# Design review: a nanobody against a Flavobacteriaceae barrel-like protein

The target is an allene oxide cyclase barrel-like domain-containing protein from Flavobacteriaceae.

Target sequence, possibly a single domain: MKTKTTLLVAIIAVLFSCSPEHNESNMDSLVLDREGETSGDPVTLYQTDLMAGQNILMGYVRVDLVNGEIVVTYQSDGDWVIEETHLFIGELNQLPTNNGGNPKIGQFPYIGTHPAGTTTVAYTGQSMLTGQCVYVAAHAVVTNTISGQSETAWGAGVPIGGNSWAMMFEVCN

Starting nanobody, numbered sequentially rather than by an antibody scheme: QVQLVESGGGLVQAGGSLRLSCAASGFTTSIAQMYWYRQAPGKEREWVAAIVRVYGITEYADSVKGRFTISRDNAKNTVYLQMNSLKPEDTAVYYCYVPQRGHYWGQGTQVTVSA

Co-folded model of the target and the binder:
Amino acid sequence: MKTKTTLLVAIIAVLFSCSPEHNESNMDSLVLDREGETSGDPVTLYQTDLMAGQNILMGYVRVDLVNGEIVVTYQSDGDWVIEETHLFIGELNQLPTNNGGNPKIGQFPYIGTHPAGTTTVAYTGQSMLTGQCVYVAAHAVVTNTISGQSETAWGAGVPIGGNSWAMMFEVCN
Amino acid sequence: QVQLVESGGGLVQAGGSLRLSCAASGFTTSIAQMYWYRQAPGKEREWVAAIVRVYGITEYADSVKGRFTISRDNAKNTVYLQMNSLKPEDTAVYYCYVPQRGHYWGQGTQVTVSA
């Protein structure tokens, strides 16, 4: 009886691939890989412009998946620095707005005050499974270090509503 | 329940070294970013170093560049500040700060550098 050739090849390959050595030292690397797409590397889900005062491109907002968690990054370019950030990540019906549809940034859950000269700010949101979508409303207070101009900034997307120029965008994994 | 706990402060002679730790607990996610600040007696709190933990980006105040190194523990929500070539003007209470779902400050750890 026979089954010999198939069994031999399958057993050898499978048993060698299950070596426990990877579980010990490589578990820390594999933990990063298990939750993300590659070993420790972010997987970019979305990127949009960071706009100051409606019309000034000052940087970008990037949304990555890192170990299964959404990470939203503000990055300024050139002579702009980030002083404060207010960030919403969630379902559209959870976005804080007043009765006129204007965003209530003081009720956005992710907040920070940043040192003078800050050009990069990141927040970790909730876990995102494949196929899930959230809205992101990324607000910042920014200053141009050459002119001294201070502005409100938003990650570019669709209007939130009301009589403000505030924007939001949808990100899906 | 969220806690930031600094440790590793103490008394050291000028030219010496100390390693500070900031251990974070009670957060529901990993932490994307952490700052070290310090406050000397009679002075305002000043920024010292920053790390964007997710990307390994580090930044330093000019007064500490080349002497201080910020780093993280791969297995923990812990960030370190290695302080070398310490000077009396580095004497301060050192604080960690995390901007996440709120403003979170540790209680501080005293560093004293004797001449």

All structures and effects on binding described here are computed, not measured, and reflect how a structure prediction model judges the interface.

## 1. p.Gly102Arg

Gly102, in the binder's CDR3, only grazes target Pro109 and Ile111. With arginine here, predicted binding is weaker, and the starting design remains the parent. The pose shifts and Arg102 merely brushes Ile111, so the edit probably adds bulk and charge where neither has a partner.

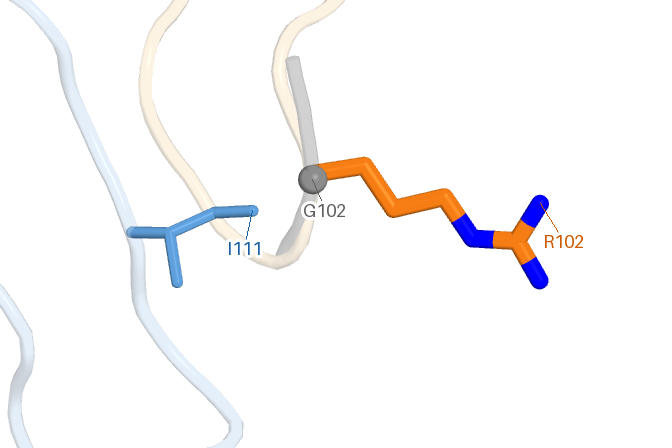
The p.Gly102Arg site beside target Ile111, with the old residue gray, the new side chain orange and the target blue. Here and below, any dashes link polar atoms that lie close in one sampled model; only those that persist from model to model count as bonds in the text.

## 2. p.Tyr35Phe

Tyr35 in CDR1 hydrogen-bonds to target His114 and rests against both His114 and Pro115. The phenylalanine design is predicted to bind far worse, and it cannot be placed reliably on the target. Since the edit removes only the hydroxyl, that polar group appears important in this parent.

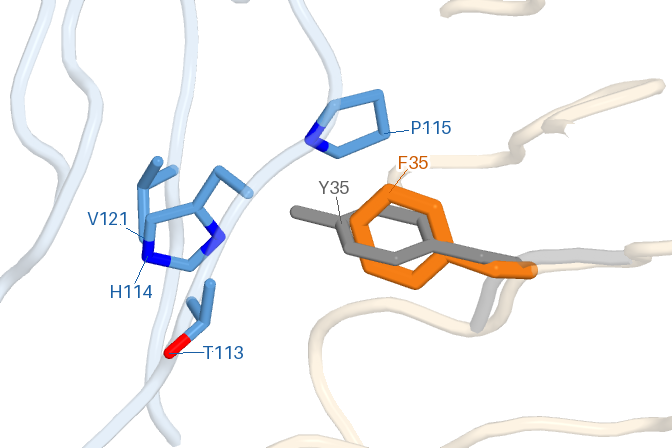
The p.Tyr35Phe design laid onto the parent's pose, with target Thr113, His114, Pro115 and Val121.

## 3. p.Tyr97Arg

Tyr97 in CDR3 hydrogen-bonds to the backbone of target Thr113. On changing it to arginine, the modelled interface deteriorates sharply.

Arg97 keeps that bond and adds one to the Thr113 side chain, but the pose moves. Although some contacts form elsewhere, binder Gln100 loses its bond to target Thr124, and binder Arg101 and His103 lose their packing on target Tyr110 and Ile111. The extra hydrogen bonds apparently cannot make up for a displaced CDR3.

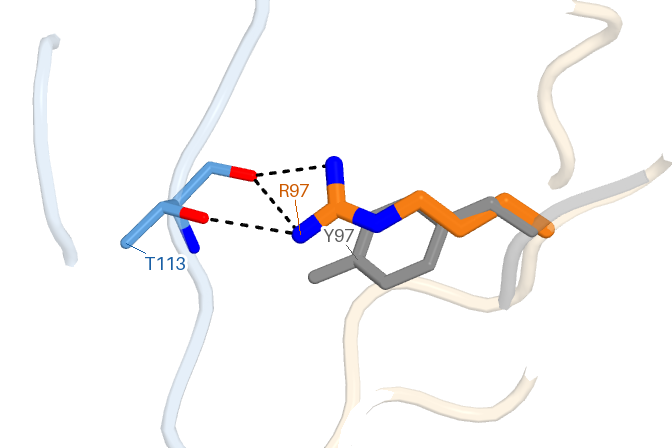
The p.Tyr97Arg site and target Thr113, with the parent laid onto the new pose.

## 4. p.Pro99Val

Pro99 in CDR3 lies against target His114. Valine leaves predicted binding about the same and is not carried forward.

Val99 only skims target Ile111, Gly112 and Tyr123. In the shifted pose, binder Ile57 and Glu59 reach target Thr120 and Thr119, while CDR3 gives up hydrogen bonds to the Ile111 and Thr113 backbone. These gains and losses may roughly cancel.

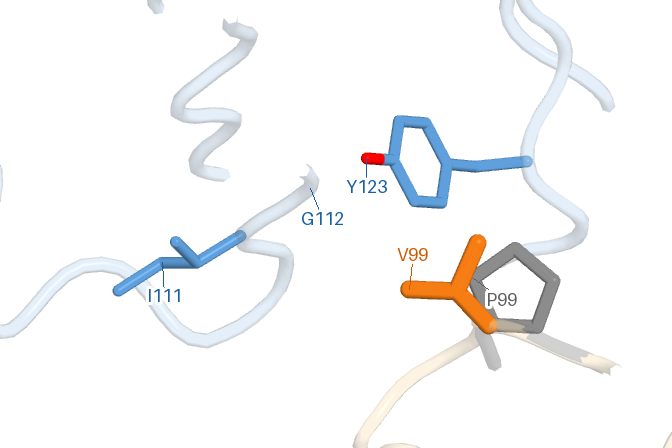
The p.Pro99Val site and target Ile111, Gly112 and Tyr123, with the parent laid onto the new pose.

## 5. p.Ser30Arg

Ser30 in CDR1 hydrogen-bonds through its backbone to target Glu69 and Thr124, and through its hydroxyl to Glu69. Predicted binding is much weaker with arginine. The pose shifts and only the Thr124 bond survives. Despite its complementary charge, arginine forms no salt bridge with Glu69, probably because it is too long for so close a partner.

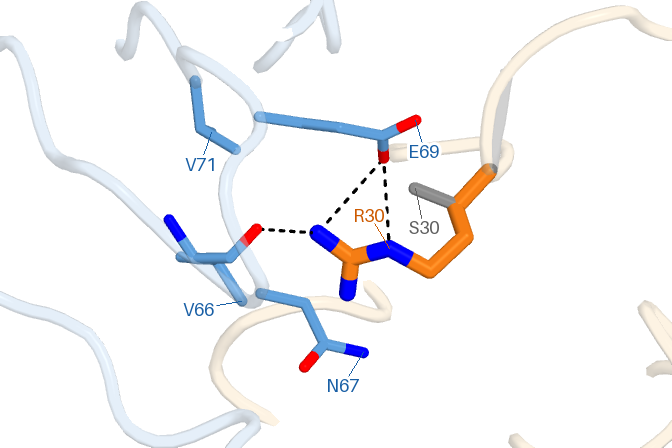
The p.Ser30Arg site and target Val66, Asn67, Glu69 and Val71, with the parent laid onto the new pose.

## 6. p.Tyr55Gly

Tyr55 in CDR2 packs against target Pro42, Val71 and Thr73 and hydrogen-bonds to Asp64 and Thr73. With glycine, the design is predicted to bind far worse. No dependable pose emerges, which suggests that removing the side chain takes away an anchor on the target's strands.

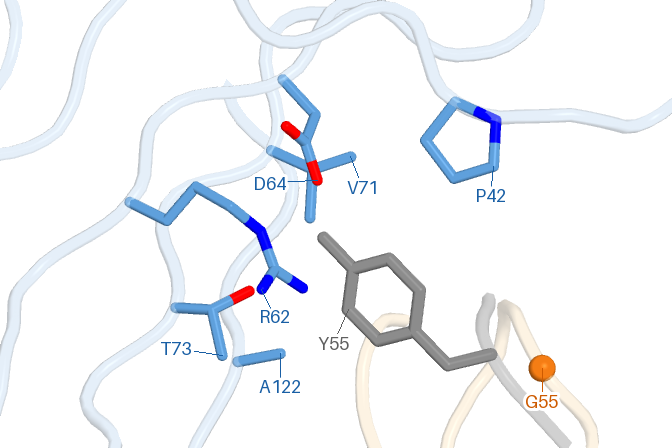
The p.Tyr55Gly design laid onto the parent's pose, with target Pro42, Arg62, Asp64, Val71, Thr73 and Ala122.

## 7. p.Tyr55Gln

Glutamine replaces the same binder tyrosine, which spans target Pro42, Asp64, Val71 and Thr73. Predicted binding is far weaker, and the binder's placement is again uncertain. An amide can form hydrogen bonds, but it likely lacks the reach and broad packing face of the tyrosine ring.

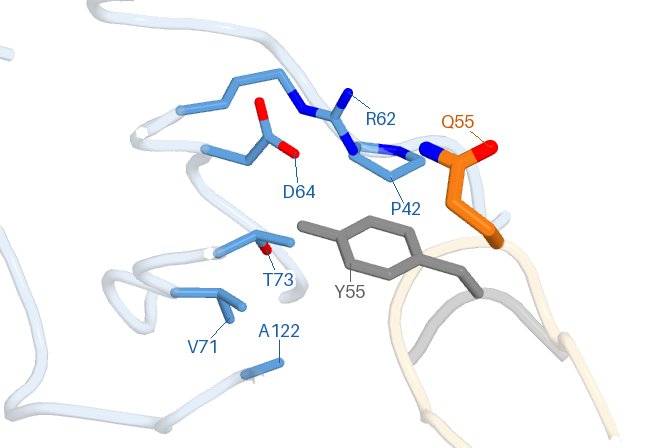
The p.Tyr55Gln design laid onto the parent's pose, with target Pro42, Arg62, Asp64, Val71, Thr73 and Ala122.

## 8. p.Tyr97Gln

Binder Tyr97, bonded to the backbone of target Thr113, becomes glutamine. The modelled interface deteriorates.

Gln97 makes no lasting target contact. Binder His103 takes over the Thr113 bond, but CDR3 loses a backbone bond to target Ile111 and packing on Tyr110. Since both glutamine and arginine disturb neighbouring contacts, the aromatic ring may help position the loop.

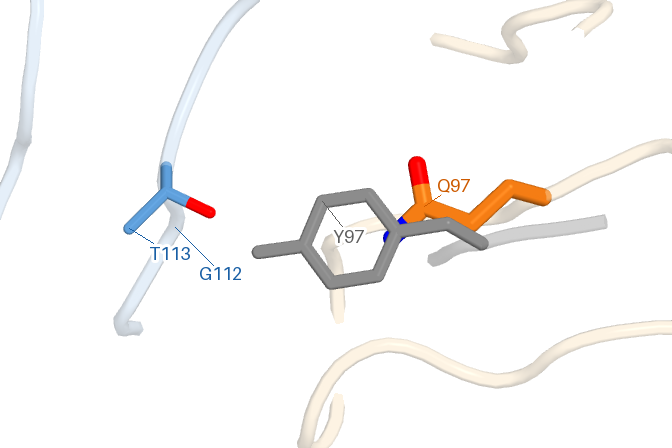
The p.Tyr97Gln site beside target Gly112 and Thr113.

## 9. p.Ser30Thr

Binder Ser30, which hydrogen-bonds to target Glu69 and Thr124, becomes threonine. Predicted binding is stronger, and this design becomes the parent.

The pose adjusts, with Thr30 keeping serine's hydrogen bonds and also packing against Glu69. The added methyl group probably fills a little space while leaving the hydroxyl within reach of the carboxylate, a fit that arginine cannot offer.

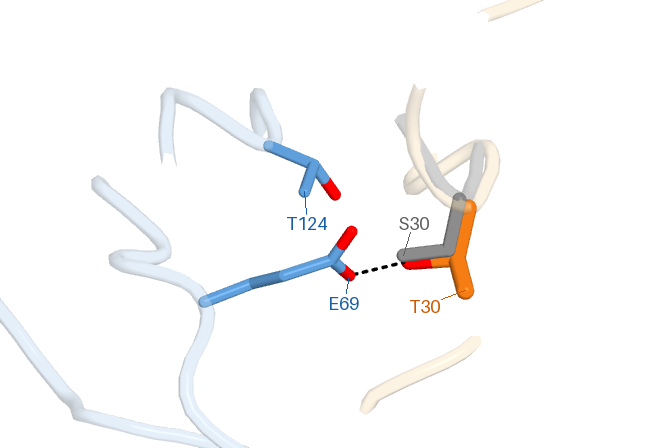
The p.Ser30Thr site with target Glu69 and Thr124.

## 10. p.Gln100Leu

Gln100 in CDR3 pairs backbone to backbone with target Ile111, while its side chain hydrogen-bonds to the Thr124 backbone. The leucine design is predicted to bind much worse than the new parent and has no reliable pose. Leucine is similar in size but nonpolar, so it probably leaves the target's exposed backbone without a bonding partner.

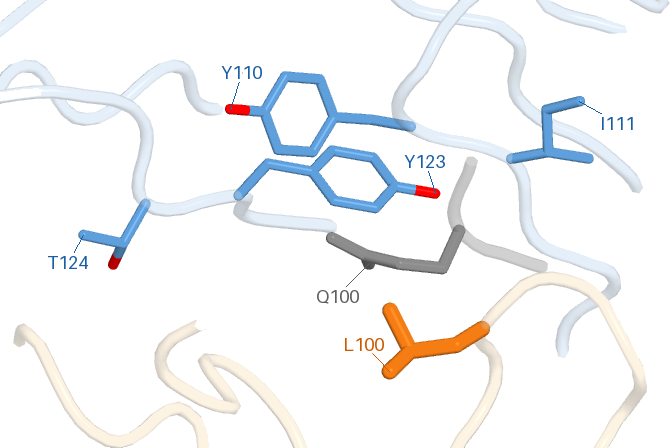
The p.Gln100Leu site with target Tyr110, Ile111, Tyr123 and Thr124.

## 11. p.Pro99Gln

Binder Pro99, resting on target His114, becomes glutamine. The modelled interface improves, and the edit joins p.Ser30Thr in the parent.

Gln99 packs against target Gly112 and hydrogen-bonds to the Thr113 backbone and to His114. As the pose shifts, binder Ala32 gains a bond to target Thr124, and binder Glu59 bonds to target Thr119. In exchange, the binder loses Tyr35's packing on His114, Tyr97's bond to Thr113 and Gln100's backbone pairing with Ile111. Valine brings no gain in the earlier parent, so the benefit likely comes from the amide rather than from simply removing proline.

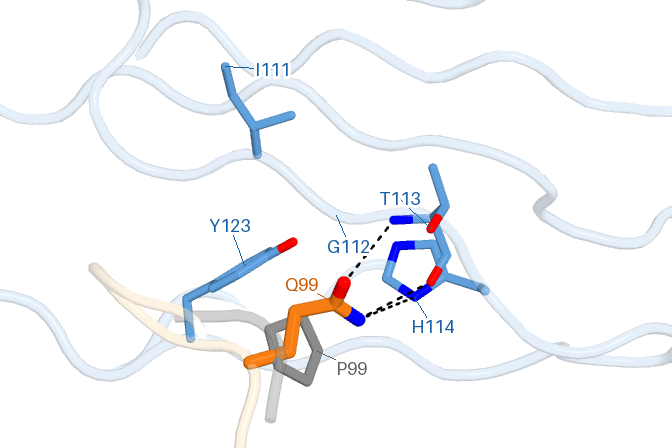
The p.Pro99Gln site with target Ile111, Gly112, Thr113, His114 and Tyr123.

## 12. p.Arg101Pro

Arg101 in CDR3 leans on target Tyr110. With proline, the design is predicted to bind worse.

Pro101 still touches Tyr110, but the pose changes, and binder Ala32, Gln99 and Gln100 lose hydrogen bonds to target Thr124, His114 and Ala122, respectively. Proline's constrained backbone may pull the neighbouring glutamines out of alignment.

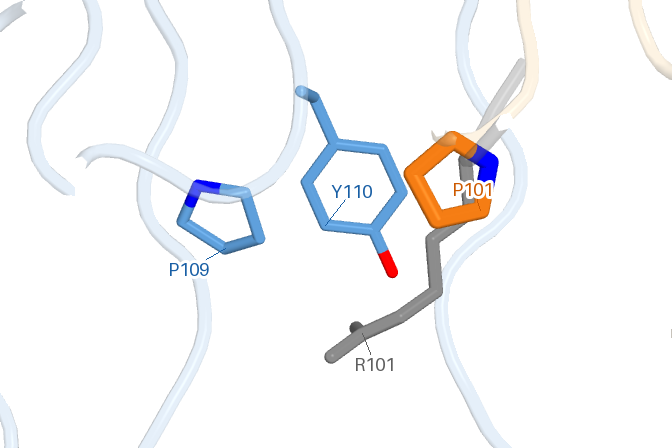
The p.Arg101Pro site beside target Pro109 and Tyr110.

## 13. p.Tyr35His

In the current parent, binder Tyr35 packs only against target Pro115. Predicted binding is essentially unchanged with histidine, and the parent keeps tyrosine.

His35 holds the Pro115 contact through a shift in pose, so a ring with a polar group seems sufficient. That fits the phenylalanine result, although the two edits are made in different parents.

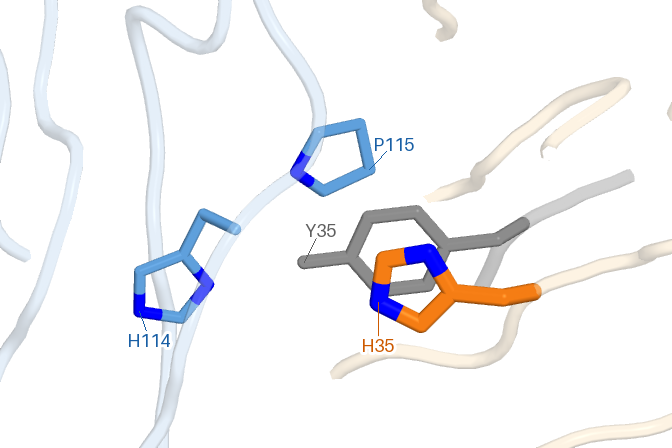
The p.Tyr35His site with target His114 and Pro115.

## 14. p.Tyr55Lys

Binder Tyr55 now rests on target Pro42 and hydrogen-bonds to Asp64. Lysine makes the modelled interface deteriorate severely.

Lys55 forms no salt bridge with Asp64 and only brushes target Arg62, a like charge. The pose shifts, and binder Gln99 and Gln100 lose bonds to the target backbone. Losing the ring in CDR2 thus appears to unsettle CDR3 too.

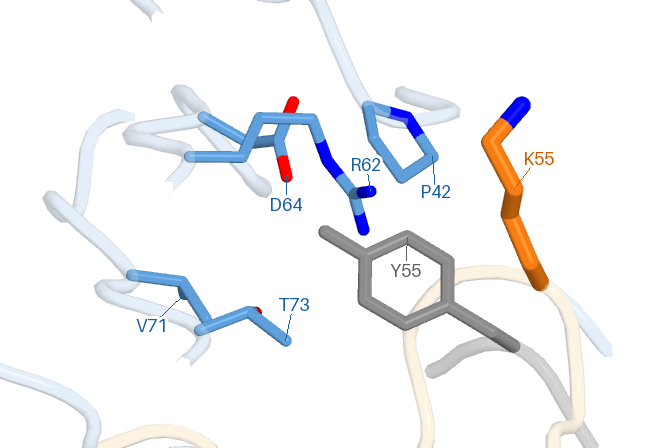
The p.Tyr55Lys site with target Pro42, Arg62, Asp64, Val71 and Thr73.

## 15. p.Tyr55Val

Valine takes the place of binder Tyr55, the partner of target Pro42 and Asp64. Predicted binding is far weaker.

Val55 barely reaches target Arg62, and in the altered pose binder Ala32 and Gln100 lose contacts along target Ala122 to Thr124. Hydrophobicity alone seems inadequate, as valine is short and has no hydroxyl for Asp64.

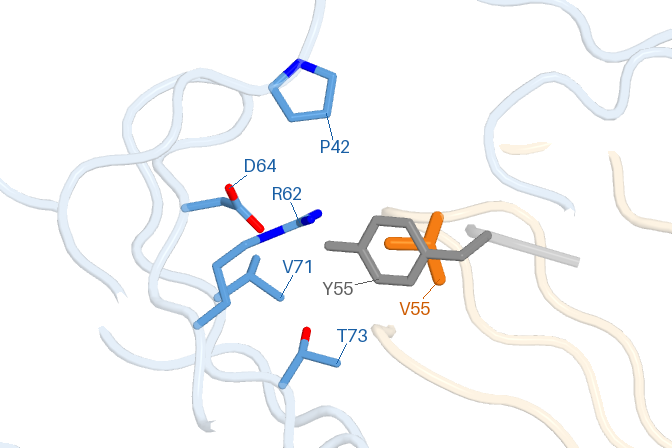
The p.Tyr55Val site with target Pro42, Arg62, Asp64, Val71 and Thr73.

## 16. p.Tyr35Lys

Binder Tyr35, lying against target Pro115, becomes lysine. This design is predicted to bind much worse.

Lys35 only grazes His114 and Pro115. The shifted binder gains some packing elsewhere, but its Gln100 comes off target Tyr123. A flexible, charged chain is probably a poor substitute for the flat face that tyrosine or histidine presents to proline.

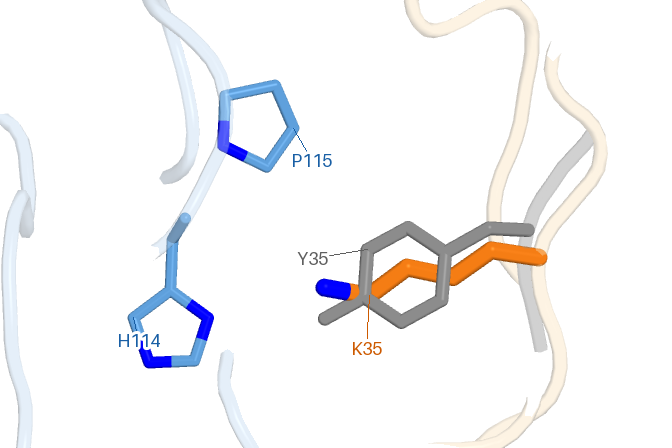
The p.Tyr35Lys site with target His114 and Pro115.

## 17. p.Arg101Gly

Glycine replaces binder Arg101, which packs against target Tyr110. Predicted binding is weaker, so the parent stands.

Gly101 has no steady contact, the pose moves, and binder Ala32 and Gln100 lose contacts along target Ala122 to Thr124. Both glycine and proline have unusual backbone preferences, so arginine may matter for the loop's shape as well as for its own packing.

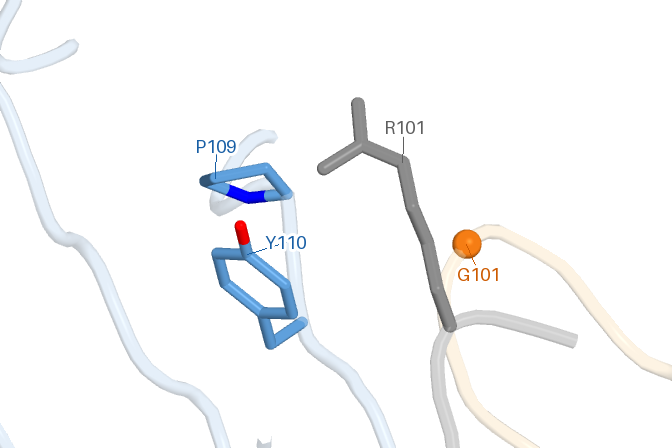
The p.Arg101Gly site beside target Pro109 and Tyr110.

## The final design and what the target wants

The best design overall is p.Ser30Thr + p.Pro99Gln. It is predicted to bind far better than the starting nanobody, and its interface is modelled with confidence.

Final sequence: QVQLVESGGGLVQAGGSLRLSCAASGFTTTIAQMYWYRQAPGKEREWVAAIVRVYGITEYADSVKGRFTISRDNAKNTVYLQMNSLKPEDTAVYYCYVQQRGHYWGQGTQVTVSA

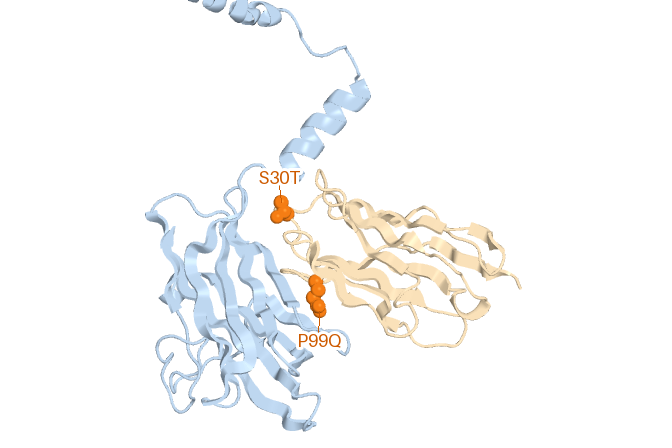
The whole final complex, with the target pale blue, the binder pale orange and the side chains of p.Ser30Thr + p.Pro99Gln as orange spheres.

The predictions favor a binder that hydrogen-bonds to the target's exposed backbone along Ile111 to Thr113 and Thr119 to Thr124. Glutamine suits binder positions 99 and 100, where its neutral amide can both donate and accept hydrogen bonds. Binder Gln33 and Glu59 also bond to this backbone, though no edit tests them. Position 30 favors a small hydroxyl side chain facing target Glu69, with threonine ahead of serine.

Aromatic residues appear to secure the pose. Binder position 55 strongly favors tyrosine against target Pro42 and Asp64, although other rings are untested. Position 35 accepts a polar ring, tyrosine or histidine, against target Pro115. The predictions also favor keeping Tyr97, Arg101 and Gly102 in CDR3.

They weigh against removing the ring at binder positions 35, 55 or 97, stripping the polar group from 35 or 100, and placing proline or glycine at 101. Every arginine or lysine introduced weakens predicted binding, even beside a target carboxylate, so close fit and well-placed hydrogen bonds look more useful here than added positive charge.